# Mutating a nanobody against a GIY-YIG domain protein

A tryptophan sits in a loop near the N-terminus of the target, a GIY-YIG domain-containing protein from Candidatus Nealsonbacteria bacterium CG02_land_8_20_14_3_00_37_10. The site around it mixes aromatic rings, acidic side chains and accessible backbone. The binder is a 121-residue nanobody (VHH). All structures and outcomes here are computed predictions, untested by experiment.

Target sequence: MTNWYNFSEDLNLVPSTEGVYLLADTYHNVAYAGRADDLRKRLSEHPDPQNSCLRRKNIEYFAFEENSNSESRETELIDKYDPECNRT

Starting nanobody: QVQLVESGGGLVQAGGSLRLSCAASGYTFSNYMMGWFRQAPGKEREGVAAMSWESGRTLYADSVKGRFTISRDKGKNTVYLQMDSLKPEDTATYYCAARDQSVPNPKWSHWGQGTQVTVSS

Predicted complex (target, then binder):
Amino acid sequence: MTNWYNFSEDLNLVPSTEGVYLLADTYHNVAYAGRADDLRKRLSEHPDPQNSCLRRKNIEYFAFEENSNSESRETELIDKYDPECNRT
Amino acid sequence: QVQLVESGGGLVQAGGSLRLSCAASGYTFSNYMMGWFRQAPGKEREGVAAMSWESGRTLYADSVKGRFTISRDKGKNTVYLQMDSLKPEDTATYYCAARDQSVPNPKWSHWGQGTQVTVSS
């Protein structure tokens, strides 16, 4: 996961496939790591108004990776980044 | 300093094919993503296809998958969009764009002037 994409420009280029994603602020600090059965649908729902941690953050960027083993990959990303918004 | 010049647009019948070219000058593109966007009258500009210059990894909008192919020729500093099985809904002005991935806030900051594609039924 090396490429950052903007919510304002890039959502329709996200594939409708299983995978994992990162959400980041304007400085690329990773605030959340997640998985989805459909990356396009899930990323189009962000920021989730029900997640107060993400609402407090200025989330402008996402990264994603297509991955059919998304549950294990999500765990690796959470372990690697320890994102604030996954702890709450 | 980056200049992008699109060509290859025109009028084509539904089911036909067209190949767009985007000649780039003024930069080395090793950390760039190149893309094609389109805008129909009264609609927002939307991404069509994108390609990492160095790795060749591609992304496509769902509406064009299987019909459009983005490619590049590094020797000519040129990006292509092969458009097959064209539909009237593909009618739009098509823009080439460049995104520098090495900067802190990457965005599509370089744009061509556009080329018109019209697909008649």
């Amino acid at each position: 996961m090396t490429n950052w994409y903007n919510f304002s420009e890039d959502l329709n280029l996200v594939p409708s496939t299983e995978g994992v994603y990162l959400l980041a602020d304007t400085y690329h600090n990773v605030a959340y790591a997640g998985r989805a059965d459909d990356l396009r649908k899930r990323l189009s729902e962000h920021p989730d108004p029900q997640n107060s941690c993400l609402r407090r953050k200025n989330i402008e960027y996402f990264a994603f990776e297509e991955n059919s083993n998304s549950e294990s990959r999500e765990t690796e990303l959470i372990d690697k980044y320890d994102p604030e918004c996954n702890r709450t | 300093q980056v200049q992008l010049v699109e060509s290859g647009g025109g009028l084509v019948q539904a089911g036909g094919s067209l190949r767009l070219s985007c000649a780039a000058s003024g930069y080395t593109f090793s950390n760039y993503m190149m893309g094609w966007f389109r805008q129909a009258p009264g609609k927002e500009r939307e991404g069509v296809a994108a390609m990492s210059w160095e790795s060749g990894r591609t992304l496509y909008a769902d509406s064009v998958k299987g019909r459009f192919t983005i490619s590049r020729d590094k020797g000519k500093n040129t990006v292509y969009l092969q458009m097959d099985s064209l539909k009237p809904e593909d009618t739009a002005t098509y823009y080439c764009a460049a995104r520098d991935q090495s900067v802190p806030n990457p965005k599509w900051s370089h744009w061509g002037q556009g080329t018109q594609v019209t697909v008649s039924s």

Numbering is sequential along each chain, with no antibody scheme, which makes the target's tryptophan W4. Every mutation is in the binder and is made on the best design so far.

## Round 1: R99K

When you put R99K into the binder, predicted affinity rises. In CDR3, arginine hydrogen-bonds to the backbone of target W4 and forms salt bridges with target E9 and D10. Lysine keeps the W4 and D10 interactions but gives up E9, while binder M33 gains packing against target N3. The smaller charged tip may simply fit better here. K99 carries forward.

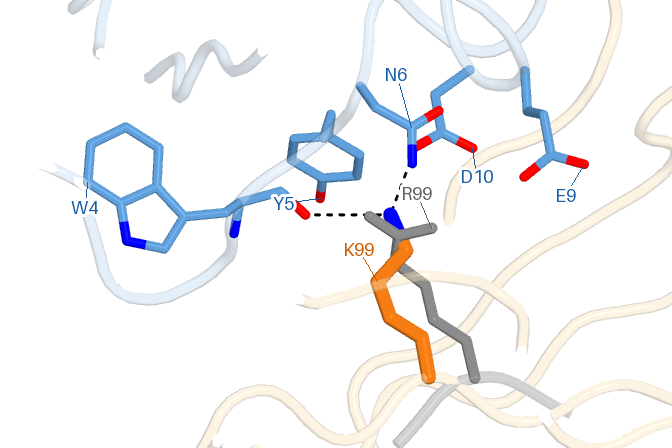
R99K beside target W4, D10 and E9, with the old side chain in gray, the new one in orange and target residues in blue. In every panel, a dashed line is a polar contact in that particular model; only those that persist from model to model count as bonds in the text.

## Round 2: K99Y

The effect of K99Y on predicted binding is strongly negative. The variant has no reliable placement on the target, so its contacts cannot be read. Tyrosine cannot replace lysine's salt bridge to target D10, and its ring may be too bulky beside the target's W4 backbone. K99 stays.

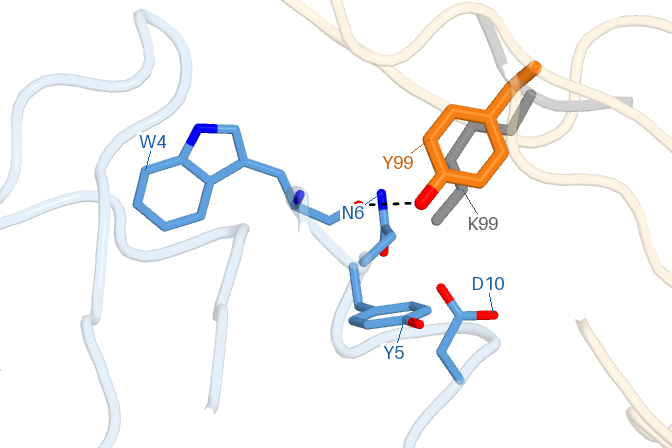
K99Y with target W4, Y5, N6 and D10.

## Round 3: M33N, A50N and S52Y

If I had to sum up the prediction for M33N, A50N and S52Y in a word, it'd be worse. Beforehand, M33 in CDR1 rests against target N3 and Y5, while A50 and S52 in CDR2 only graze target L13 and N3, respectively. Afterward, the binding geometry is uncertain. Losing methionine's nonpolar surface is a plausible cause, but the three mutations cannot be separated. None is kept.

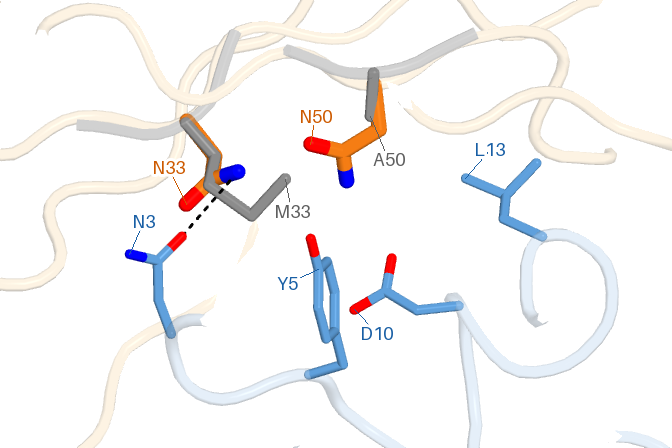
M33N and A50N with target N3, Y5, D10 and L13.

## Round 4: P104L

Swap in P104L and the binder is predicted to bind much like the best design so far. This CDR3 position hydrogen-bonds through its backbone to target H28 with either side chain. Leucine adds packing against target Y27, and binder P106 gains a backbone hydrogen bond to target N6. The contacts do not explain why these additions bring no clear benefit. The mutation is not carried forward.

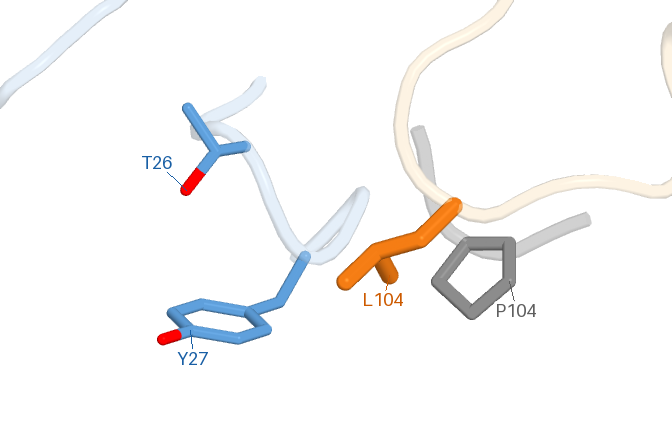
P104L with target T26 and Y27.

## Round 5: P106I

Owing to P106I, the modelled complex strengthens greatly. Proline at this CDR3 position lies against target H28 and Y61 and makes a backbone hydrogen bond to Y61. Isoleucine retains these contacts, reaches target W4 and adds a backbone hydrogen bond to target N6, although binder N105 loses its hydrogen bond to Y61.

A branched hydrocarbon probably fills the space among the target's rings more fully. The N6 bond also appears in round 4 without a clear gain, which suggests that it is not the whole explanation. I106 carries forward.

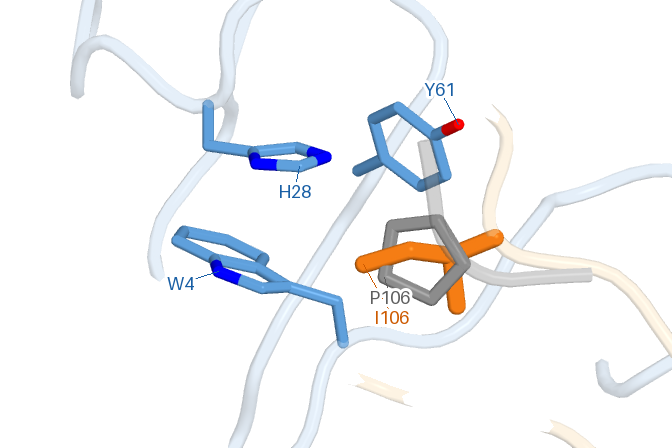
P106I with target W4, H28 and Y61.

## Round 6: I106R

The binder with I106R is expected to bind far less avidly than the best design so far. Arginine still meets target W4 and Y61 and keeps the backbone bond to target N6. It loses the packing against target H28 and the backbone bond to Y61, while binder P104 picks up contact with H28. A long, charged side chain seems a poor match for a space that suits compact hydrocarbon. I106 stays.

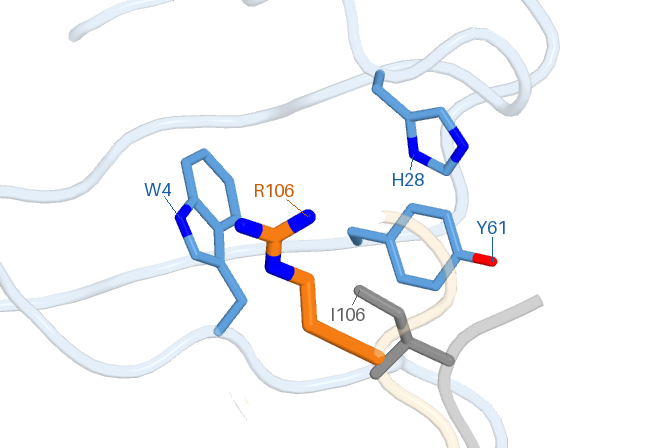
I106R with target W4, H28 and Y61.

## Round 7: K99R

When you put K99R into the binder, predicted affinity falls. This reversal restores the salt bridge to target E9 and retains the interactions with target D10 and the W4 backbone. It agrees with round 1, now with I106 present. An extra salt bridge need not be a net gain, perhaps because charged groups must shed water to pair, though the contacts alone do not explain the preference. K99 stays.

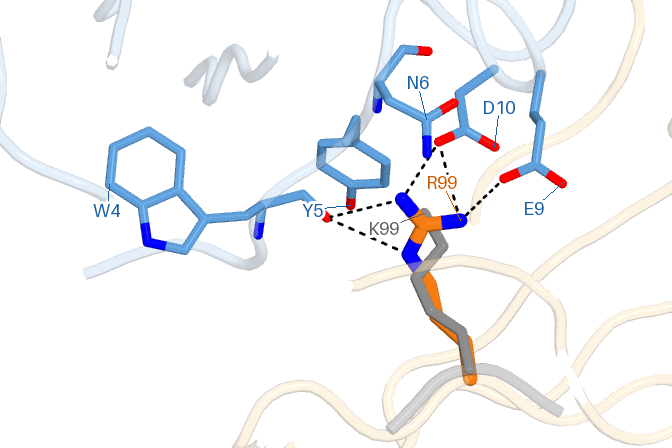
K99R with target W4, N6, E9 and D10.

## Round 8: Q101G

The computed effect of Q101G on binding is sharply negative. Q101 in CDR3 leans on target N3 and hydrogen-bonds to the backbone of target W4. With glycine, no dependable bound arrangement emerges. Removing the side chain presumably sacrifices those contacts, and glycine's flexibility may also make the loop harder to hold in shape. Q101 stays.

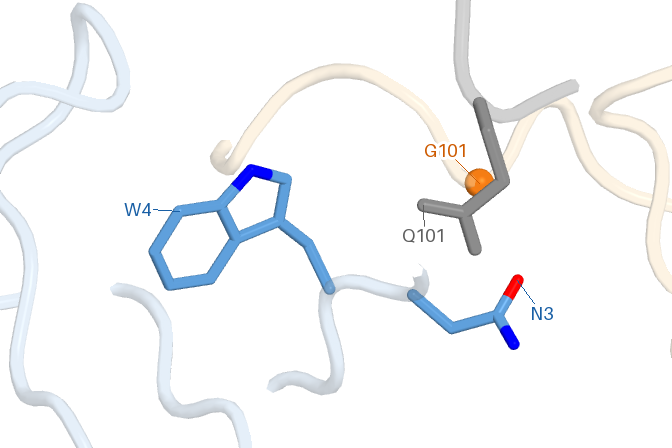
Q101G laid onto the earlier design's pose, with target N3 and W4.

## Round 9: I106F

Summed up in a word, the prediction for I106F is worse. Like isoleucine, phenylalanine contacts target W4, H28 and Y61 and bonds through its backbone to target N6. However, the backbone bond to Y61 disappears, as it does with arginine. Both larger side chains may push the loop out of position, so shape appears to matter along with hydrophobicity. I106 stays.

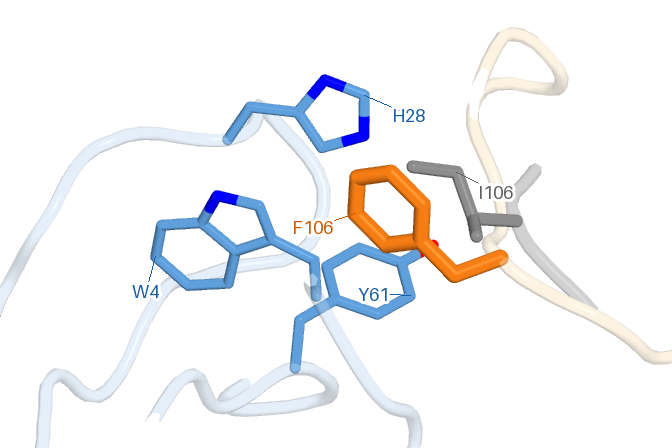
I106F with target W4, H28 and Y61.

## Round 10: S52I

Swap in S52I and the nanobody ends up a stronger predicted binder. Serine in CDR2 hardly reaches target N3, whereas isoleucine packs against it. Elsewhere, binder R45 and R57 gain salt bridges to target E9 and E66, respectively. Binder M33 loses its packing with target N3, and binder L59 with target L13. The benefit may come from the larger side chain's own contact or from this wider resettling. I52 carries forward.

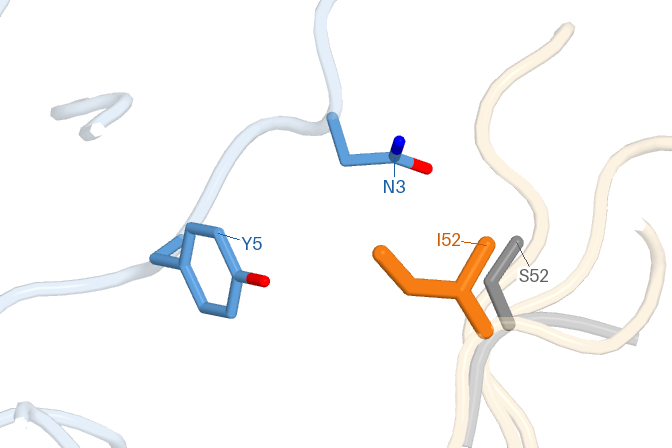
S52I with target N3 and Y5.

## Round 11: M33Y

Owing to M33Y, the predicted complex weakens severely. Methionine lies against target Y5, and the tyrosine variant cannot be placed with confidence. A flexible methionine can mold itself to an aromatic neighbor, while a rigid ring may not find room. M33 stays.

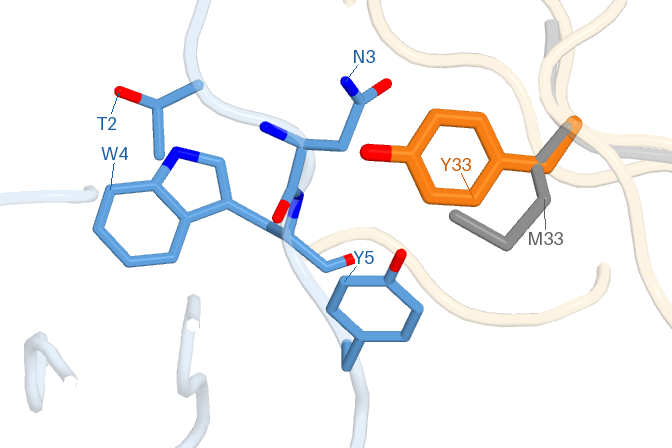
M33Y laid onto the earlier design's pose, with target T2, N3, W4 and Y5.

## Round 12: N31G, I52F and I106R

The binder with N31G, I52F and I106R is predicted to bind much less avidly than the best design so far. N31 in CDR1 has no consistent target contact, I52 meets target N3, and I106 sits among target W4, H28 and Y61. The variant has no trustworthy pose to compare. I106R is very damaging alone in round 6 and likely contributes, but the effects of the other two remain unknown. None is kept.

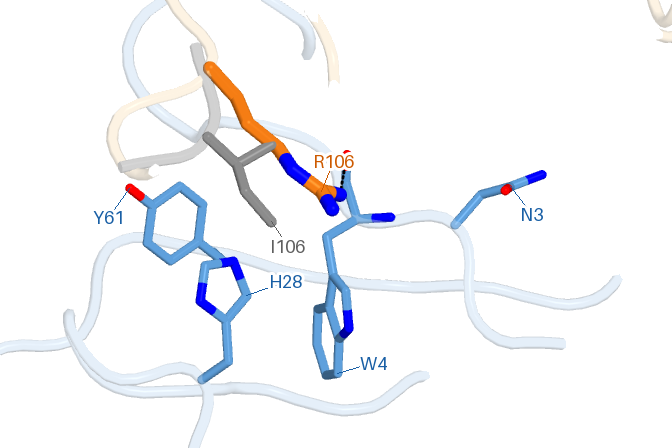
I106R with target N3, W4, H28 and Y61.

## Round 13: R57Y, P104K and N105Q

When you put R57Y, P104K and N105Q into the binder, computed affinity rises. In CDR2, tyrosine replaces arginine's salt bridge to target E66 with a hydrogen bond and adds packing against target F64. In CDR3, K104 keeps the backbone bond to target H28 and gains contact with target Y27, while Q105, like the asparagine before it, only brushes target Y61. Binder L59 regains target L13, and binder R45 loses its salt bridge to target E9.

Tyrosine plausibly suits its patch by offering a ring to F64 and a hydroxyl to E66, but no variant isolates it. All three mutations carry forward.

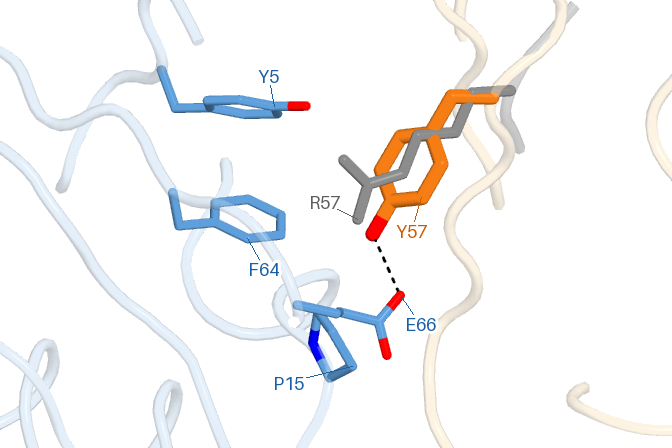
R57Y with target Y5, P15, F64 and E66.

## Round 14: W108P

The effect of W108P on modelled binding is heavily negative. W108 in CDR3 lies against target E9 and hydrogen-bonds to target D10. With proline, the binder's position is unresolved. Proline has neither the broad ring nor its NH donor, and it may also distort the base of the loop. W108 stays.

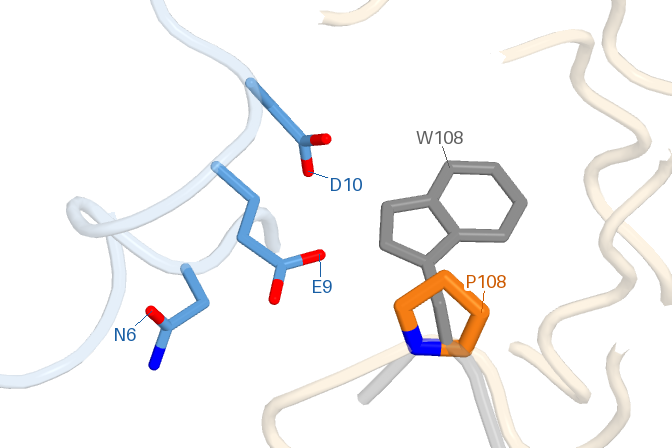
W108P with target N6, E9 and D10.

## Round 15: I52L, L59I and Q101W

If I had to sum up I52L, L59I and Q101W, the prediction would be far worse. Before the change, binder I52 and Q101 meet target N3, Q101 bonds to the target's W4 backbone, and L59 in CDR2 nestles against target Y5, L13 and F64. No convincing complex is predicted afterward. Round 8 makes the loss of glutamine a suspect, though altered branching at 52 or 59 could also spoil the fit. None is kept.

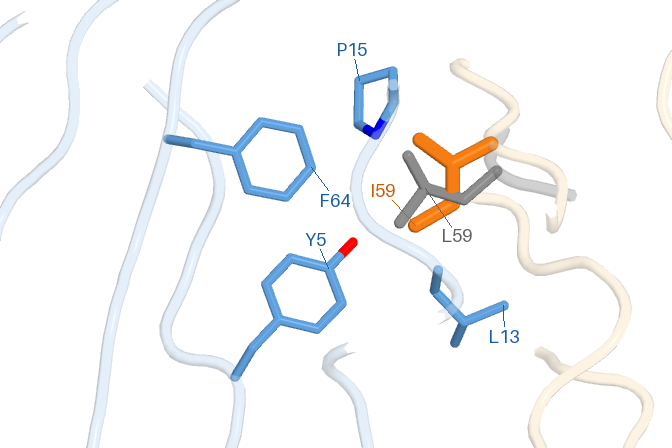
L59I with target Y5, L13, P15 and F64.

## Round 16: M33V

Swap in M33V and the nanobody ends up a much weaker predicted binder. Valine loses methionine's packing against target Y5 and only skims target N3. Binder K99 also loses its hydrogen bond to the backbone of target W4. Valine is probably too short, and since the bulkier tyrosine also fares badly, this position seems to need both reach and flexibility. M33 stays.

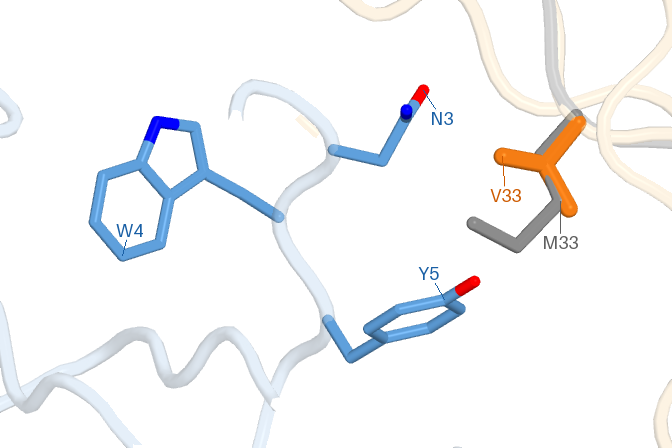
M33V with target N3, W4 and Y5.

## The final design

The overall best is the design from round 13, carrying S52I, R57Y, R99K, P104K, N105Q and P106I. It is predicted to bind far better than the starting nanobody, and its interface is modelled with confidence.

Final sequence: QVQLVESGGGLVQAGGSLRLSCAASGYTFSNYMMGWFRQAPGKEREGVAAMIWESGYTLYADSVKGRFTISRDKGKNTVYLQMDSLKPEDTATYYCAAKDQSVKQIKWSHWGQGTQVTVSS

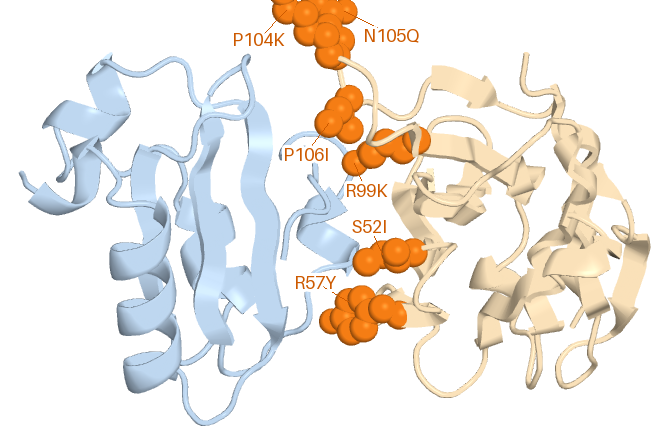
The whole final complex, with the target in pale blue, the binder in pale orange and the side chains that differ from the start as orange spheres.

## What this target wants from a binder

The predictions favor a CDR3 that engages both the ring and the backbone of target W4. Binder position 106 does best with a compact, branched isoleucine among target W4, H28 and Y61. Position 99 favors lysine, which in the final model pairs with target D10 and hydrogen-bonds to target N6 and the W4 backbone. Binder Q101 bonds to that backbone too, and binder W108 covers target E9 and D10.

In the other loops, the predictions favor a flexible methionine at 33 against target Y5 and isoleucine at 52 against target N3. Binder L59 occupies the nonpolar patch of target Y5, L13 and F64. Binder Y57, K104 and Q105 are supported only as a group. In the framework, G47 bonds through its backbone to target N12, and D62 pairs with target R40, although binder K65 puts a like charge near R40. None of these framework positions is tested.

The predictions argue against arginine or phenylalanine at 106, arginine or tyrosine at 99, valine or tyrosine at 33, glycine at 101 and proline at 108. Overall, they favor side chains that fill the available space while preserving the hydrogen bonds around them.